# Substitutions in a minibinder against an actinomycete DNA polymerase

How do you cover a protein surface where bulky tryptophans and prolines lie among charged side chains? Nonpolar groups need close-fitting partners, while any polar group that gets buried needs a replacement for the water it loses. That is the problem this site on a DNA-directed DNA polymerase from Actinomycetes poses for a 90-residue minibinder.

Target sequence: MKWIGGDSGQPRRPAFFPVGHKAVLIDLNALYPQTPHHSGEYFPDGLQIRSVHLGVLTAWARSEWGEWYGKVTYTIVAKDRQEKVTHWVPGWALRPAETPPRPVKPPRAP

Starting binder: MDELDDAEFRDLEAEALELLRALRSGASADDPDDARYRFWRRFHSIAVMAELGMLSPSARRFYRRFRRLLRDHGFEFDLRRRDLRLRRRR

Co-folded model of the target and the binder:
Amino acid sequence: MKWIGGDSGQPRRPAFFPVGHKAVLIDLNALYPQTPHHSGEYFPDGLQIRSVHLGVLTAWARSEWGEWYGKVTYTIVAKDRQEKVTHWVPGWALRPAETPPRPVKPPRAP
Amino acid sequence: MDELDDAEFRDLEAEALELLRALRSGASADDPDDARYRFWRRFHSIAVMAELGMLSPSARRFYRRFRRLLRDHGFEFDLRRRDLRLRRRR
């Protein structure tokens, strides 16, 4: 291993790790920085991004600079609208959930 | 996903020791709040993986060593909170 113009034969470190469906909490406060300079007016029909959402983690990956990101699916709310979101979220915005994600109706205890 | 890179864990240990040194010296290192934040961001993801059962046996042993190291130096770490919290030993 010597140089410049070397070949691309170096081993690539794995960067993508699919996992089973795992329940997680996603902290949207950590994802969407709040500017302290807005008027402070509250819009109850606005996008609900100041909360923690229950969702499902399906993969981990390293970013190009080595930070861990989780691929998560959760529902974000604005007024009566519910939008399903799937995207990569930094691992530091995730927390373990106490129970797996379930249908809206409560299940019997396992 | 069963394994993390051993290099990642070596770097994490160095960061933890840097954080502990900065908190003790107070004057000769980077801002302790910045060091705490940088460490928290990296350690938090690994802790989530551990709690979800996603670490290899060797990675899990290293994670437990880190938890013990932090506790022995007065850190309390709770994944149900947003921030790493320092707690002085009694």
């Amino acid at each position: 291993m010597k140089w410049i113009g070397g070949d691309s034969g170096q081993p690539r470190r794995p960067a993508f790790f699919p996992v089973g469906h795992k329940a997680v909490l996603i902290d949207l406060n950590a994802l969407y920085p709040q500017t302290p300079h807005h008027s402070g007016e509250y819009f109850p029909d606005g996008l609900q991004i100041r909360s923690v959402h229950l969702g499902v983690l399906t993969a981990w990956a390293r970013s190009e600079w080595g930070e861990w990101y989780g691929k998560v699916t959760y529902t974000i709310v604005a007024k009566d609208r519910q939008e399903k979101v799937t995207h990569w979220v930094p691992g530091w915005a995730l927390r373990p959930a106490e129970t797996p994600p379930r249908p809206v109706k409560p299940p019997r205890a396992p | 996903m069963d394994e993390l890179d051993d290099a990642e864990f070596r770097d994490l240990e160095a960061e933890a020791l840097e954080l502990l040194r900065a908190l003790r010296s107070g004057a000769s290192a980077d801002d302790p709040d910045d060091a705490r934040y940088r460490f928290w961001r990296r350690f938090h993801s690994i802790a989530v993986m551990a709690e979800l059962g996603m670490l290899s046996p060797s990675a899990r042993r290293f994670y437990r060593r880190f938890r013990r190291l932090l506790r022995d130096h007065g850190f309390e770490f709770d994944l149900r909170r947003r921030d790493l919290r320092l707690r002085r030993r009694r």

All structures and outcomes here come from computational prediction, so real binding may differ. Each round alters the template, meaning the best binder so far, and is compared with it.

## Round 1: p.Met49Gln

With p.Met49Gln, predicted affinity decreases sharply. Met49, in the binder's second helix, lies against target Trp60 and Trp68, whereas the variant cannot be placed reliably. A polar amide is probably a poor replacement for a thioether against these rings.

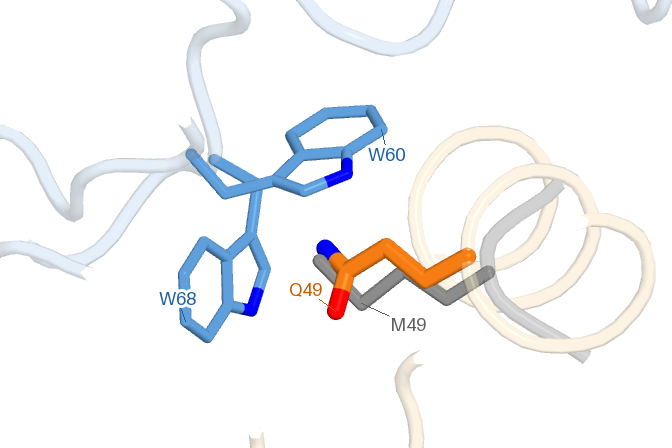
p.Met49Gln beside target Trp60 and Trp68, with the old side chain gray, the new one orange and target residues blue. Dashes in these pictures mark polar contacts in a single prediction; the text goes by what most predictions agree on, which may be fewer bonds.

## Round 2: p.Ser45Asn/p.Arg81Gln

The calculation strongly disfavors p.Ser45Asn/p.Arg81Gln. Binder Ser45, also in helix 2, nestles against target Trp68 and Gly91 and hydrogen-bonds to the Trp92 backbone, while loop residue Arg81 only grazes target Arg95. No dependable binding mode emerges, and this round alone cannot divide the blame.

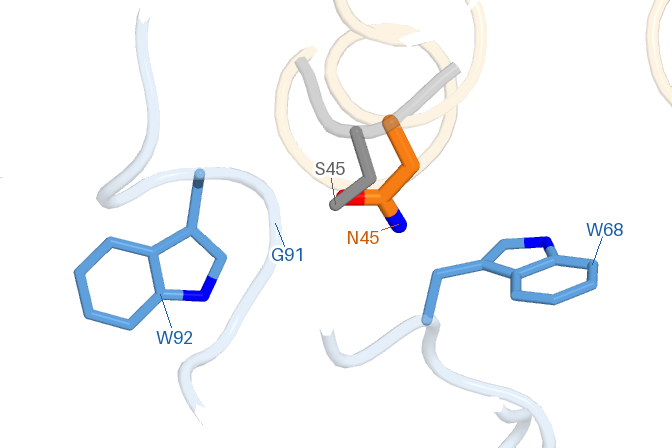
p.Ser45Asn with target Trp68, Gly91 and Trp92.

## Round 3: p.Asp5Gln/p.Leu52Trp

The pair p.Asp5Gln/p.Leu52Trp underperforms in silico. In the template, Asp5 of the N-terminal loop forms a salt bridge with target Arg13, and Leu52 of helix 2 rests on target Pro96. The variant's placement is uncertain; the lost charge, the bulky indole or both could be responsible.

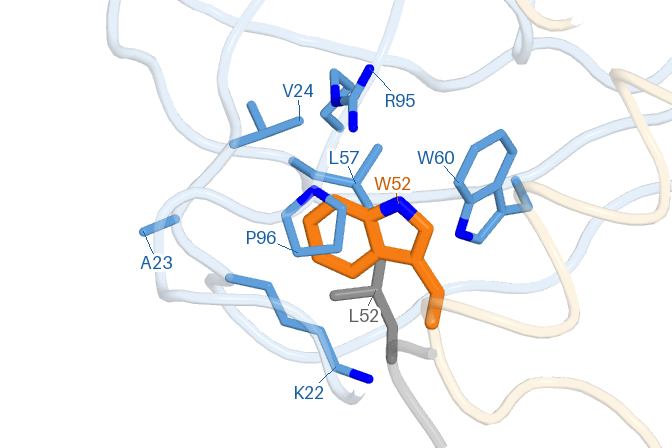
p.Leu52Trp among target Lys22, Ala23, Val24, Leu57, Trp60, Arg95 and Pro96.

## Round 4: p.Ser45Asn

On its own, p.Ser45Asn is disfavored by the calculation, though less severely than in round 2. Again there is no trustworthy pose. Asparagine can hydrogen-bond too, so its extra size may be the trouble where serine fits against target Trp68 and Gly91.

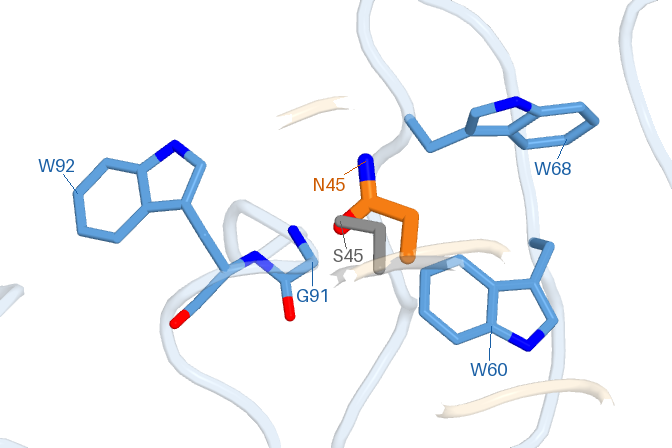
p.Ser45Asn with target Trp60, Trp68, Gly91 and Trp92.

## Round 5: p.Arg41Asp

The modelled interface deteriorates with p.Arg41Asp. This helix 2 position touches target Trp92 before and after. Elsewhere, binder Ser45 reaches target Trp60, but Met1 leaves target Trp68 and Asp5 loses its salt bridge to target Arg13. A short carboxylate plausibly suits the indole less well than a long, cationic arginine.

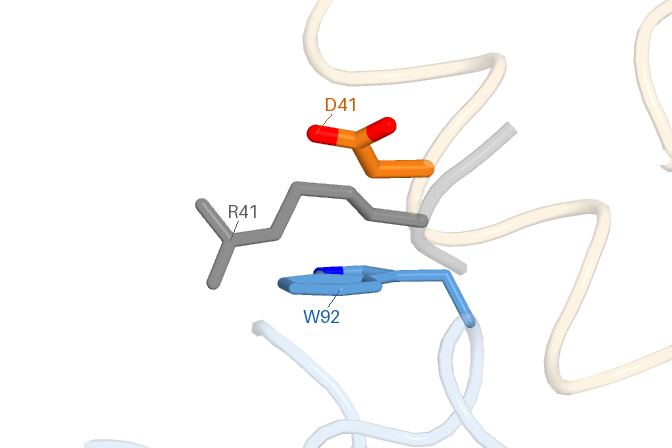
p.Arg41Asp at target Trp92, with the old binder laid onto the new pose.

## Round 6: p.Leu52Ala/p.Arg80Gln

Predicted affinity decreases for p.Leu52Ala/p.Arg80Gln. Ala52 gives up leucine's contact with target Pro96, and its backbone hydrogen-bonds to target Lys22. In a binder loop, Arg80 has a backbone hydrogen bond to target Arg95 and a salt bridge to Glu98; Gln80 instead bonds to the Pro96 backbone. Binder Met1 also leaves target Trp60. The new hydrogen bonds apparently do not repay these losses.

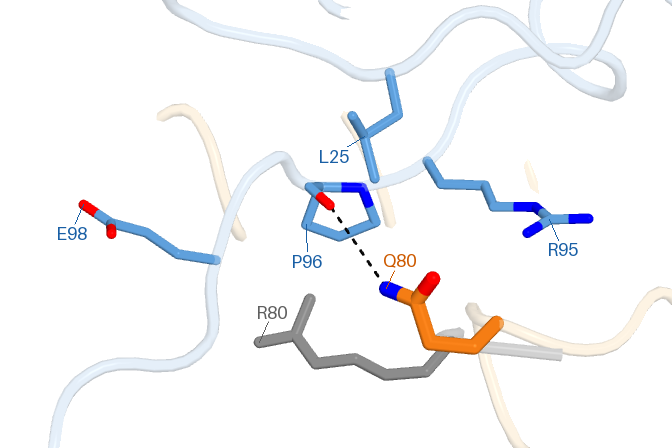
p.Arg80Gln near target Leu25, Arg95, Pro96 and Glu98.

## Round 7: p.Met54Glu

The substitution p.Met54Glu leaves predicted affinity essentially unchanged. Met54, in the loop after helix 2, contacts target Val19, Lys22 and Trp60. Glutamate keeps Val19 and forms a salt bridge with Lys22, which binder Leu52 now touches too. That may offset weaker packing, as binder Met1 slips off target Trp60 and Trp68 and Ser45 off Gly91. The template stays.

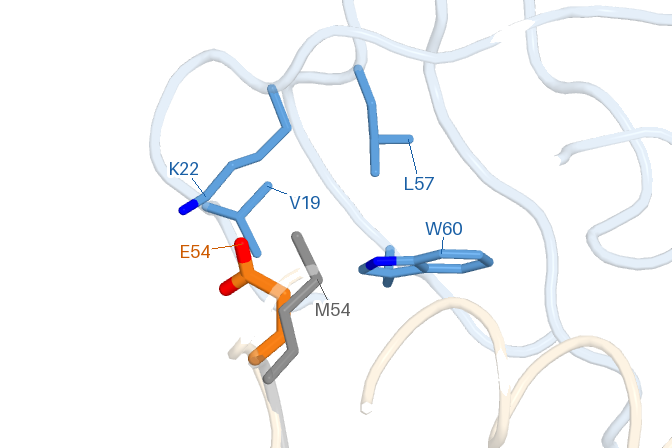
p.Met54Glu with target Val19, Lys22, Leu57 and Trp60.

## Round 8: p.Arg41Val/p.Met54Ala

In silico, p.Arg41Val/p.Met54Ala underperforms. Val41 still meets target Trp92, but Ala54 only brushes target Val19 and Trp60. Binder Met1 loses target Trp60 and Trp68, although binder Leu4, Ser45 and Leu52 pick up contacts. Shortening either side chain could account for the decline.

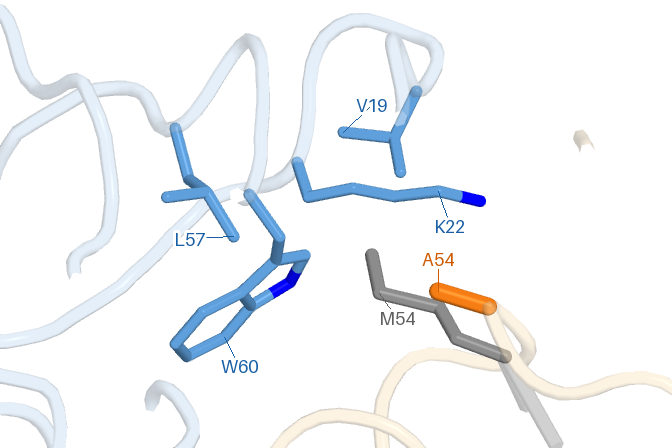
p.Met54Ala with target Val19, Lys22, Leu57 and Trp60.

## Round 9: p.Val48His

The modelled interface deteriorates badly with p.Val48His. Val48 sits on helix 2 against target Trp60, and the variant finds no convincing pose. A larger, polar imidazole probably cannot fit the space that valine fills.

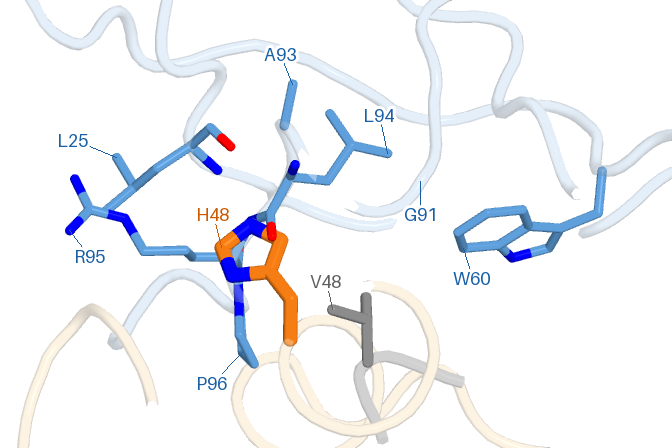
p.Val48His, laid onto the earlier design's pose, among target Leu25, Trp60, Gly91, Ala93, Leu94, Arg95 and Pro96.

## Round 10: p.Arg41Leu/p.His44Leu

The combination p.Arg41Leu/p.His44Leu is disfavored by the calculation. Both original helix 2 residues lean on target Trp92, and His44 also hydrogen-bonds to the target's Leu94 backbone. Leucine's side chain cannot make that bond, which may contribute, but the variant's pose is too uncertain to tell.

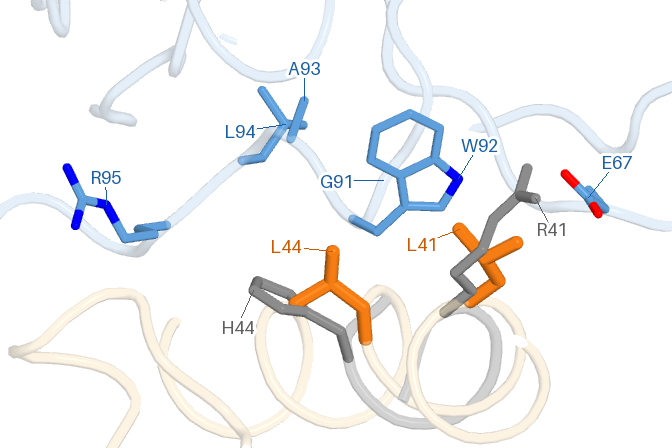
p.Arg41Leu/p.His44Leu, laid onto the earlier design's pose, beside target Glu67, Gly91, Trp92, Ala93, Leu94 and Arg95.

## Round 11: p.Leu4Val/p.Trp40Met

With p.Leu4Val/p.Trp40Met, the modelled interface holds about level. Val4 keeps leucine's contact with target Trp68 and adds Phe17, while neither residue at binder position 40 engages the target steadily. Binder Phe9 reaches target Trp68, but Met1 moves from target Phe17, Trp60 and Trp68 to Val19. This looks like an even trade, and the template stays.

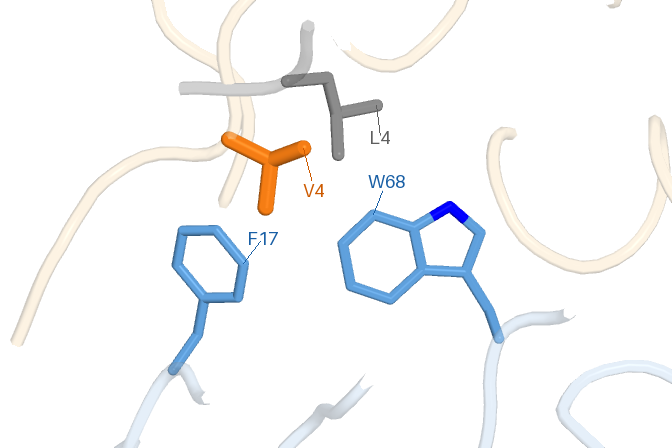
p.Leu4Val with target Phe17 and Trp68.

## Round 12: p.Arg41Lys/p.His44Asn

Despite conserving charge, p.Arg41Lys/p.His44Asn underperforms in silico. Both positions still touch target Trp92, and Asn44 keeps the hydrogen bond to the target's Leu94 backbone while adding one to Gly91. Binder Asp5 loses its salt bridge with target Arg13. The local contacts do not explain the drop, though guanidinium and imidazole may cover an indole better.

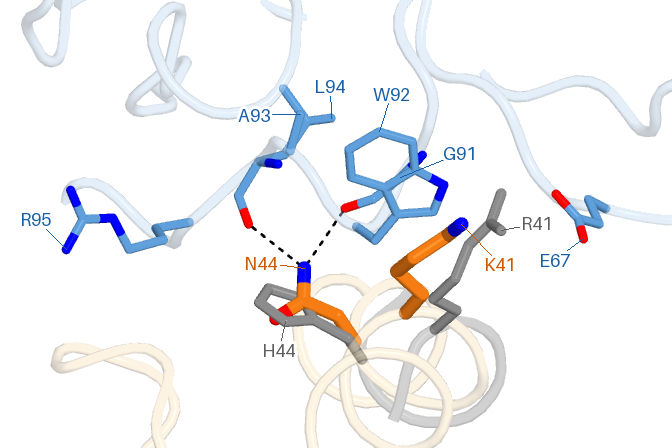
p.Arg41Lys/p.His44Asn beside target Glu67, Gly91, Trp92, Ala93, Leu94 and Arg95.

## Round 13: p.Glu3Met

Predicted affinity increases with p.Glu3Met, which becomes the template. Glu3, in the N-terminal loop, hardly reaches target Phe17. Met3 settles against target Phe17, Trp60 and Trp68, taking them over from binder Met1. Since the same rings are covered, the gain may come from seating a methionine farther from the mobile chain end, or from removing a charge beside a nonpolar patch.

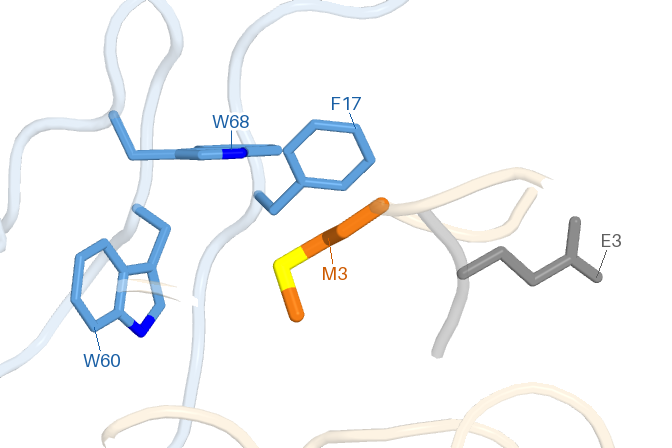
p.Glu3Met with target Phe17, Trp60 and Trp68.

## Round 14: p.Asp78Ser/p.Arg80Glu

The variant p.Asp78Ser/p.Arg80Glu outperforms the template in silico and replaces it. Position 78, on the binder's first strand, has no lasting target contact either way. Glu80 keeps the backbone hydrogen bond to target Arg95 and drops arginine's contact with Glu98, by now only a packing contact. Binder Arg82 regains packing against target Asp27 and adds a hydrogen bond to the Trp92 backbone. A negative charge may suit the nearby target arginines, but neither substitution is tested alone.

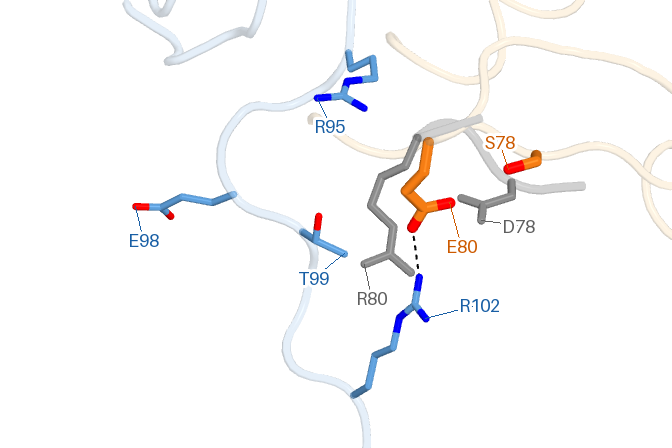
p.Asp78Ser/p.Arg80Glu near target Arg95, Glu98, Thr99 and Arg102.

## Round 15: p.Arg24Glu/p.Met54Glu

The calculation is indifferent to p.Arg24Glu/p.Met54Glu, so the template stays. Position 24, in the binder's first helix, makes no consistent target contact. Glu54 keeps target Val19 and trades methionine's contact with Lys22 for a hydrogen bond to Trp60. Binder Leu52 engages target Lys22 instead, while Glu8 loses a salt bridge to target Arg13. These changes seem to cancel.

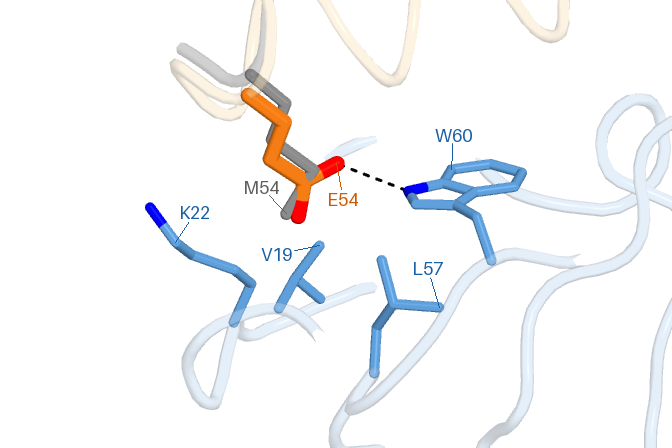
p.Met54Glu with target Val19, Lys22, Leu57 and Trp60.

## Round 16: p.Met54Glu

On this template, p.Met54Glu alone decreases predicted affinity. Binder Glu54 and Leu52 behave as in round 15, but Arg82 loses its hydrogen bond to the target's Trp92 backbone. With the same local contacts giving different outcomes, the cause seems to lie elsewhere in the interface. Glutamate here is neutral at best.

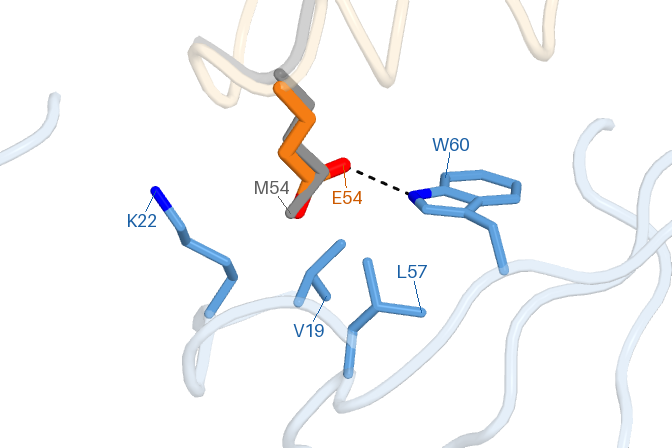
p.Met54Glu with target Val19, Lys22, Leu57 and Trp60.

## What this target wants

The best design carries p.Glu3Met/p.Asp78Ser/p.Arg80Glu. It far outperforms the starting binder in silico, and its interface is predicted with confidence.

Best binder: MDMLDDAEFRDLEAEALELLRALRSGASADDPDDARYRFWRRFHSIAVMAELGMLSPSARRFYRRFRRLLRDHGFEFSLERRDLRLRRRR

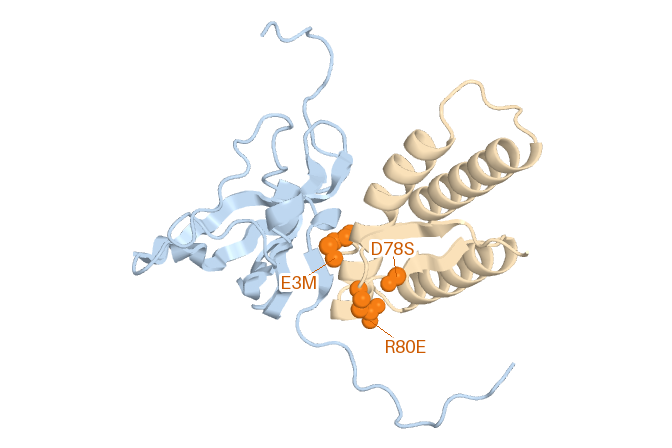
The whole final complex, with the target pale blue, the binder pale orange and side chains that differ from the start as orange spheres.

The predictions favor nonpolar cover for the target's aromatic patch: binder Met3 on Phe17, Trp60 and Trp68, Met49 on both tryptophans, and compact Val48 on Trp60. Along the same helix, they favor a small Ser45 and a ring-bearing His44, hydrogen-bonding to the backbones of target Trp92 and Leu94 respectively. Binder Arg41 lies on target Trp92 and, in the best design, pairs with Glu67.

At the edges, the favored design keeps Leu52 on target Pro96 and Met54 on target Val19 and Lys22. It pairs binder Glu8 with target Arg13 and Arg62, and Arg82 with target Asp27. Binder Glu80, favored together with Ser78, holds target Arg95 through its backbone.

The calculations argue most strongly against polar replacements at binder positions 48 and 49, and also against enlarging Ser45 or making position 41 acidic. Changes to His44 and Leu52 are disfavored too, though they are only tested in pairs. An added hydrogen bond or salt bridge does not by itself guarantee higher predicted affinity.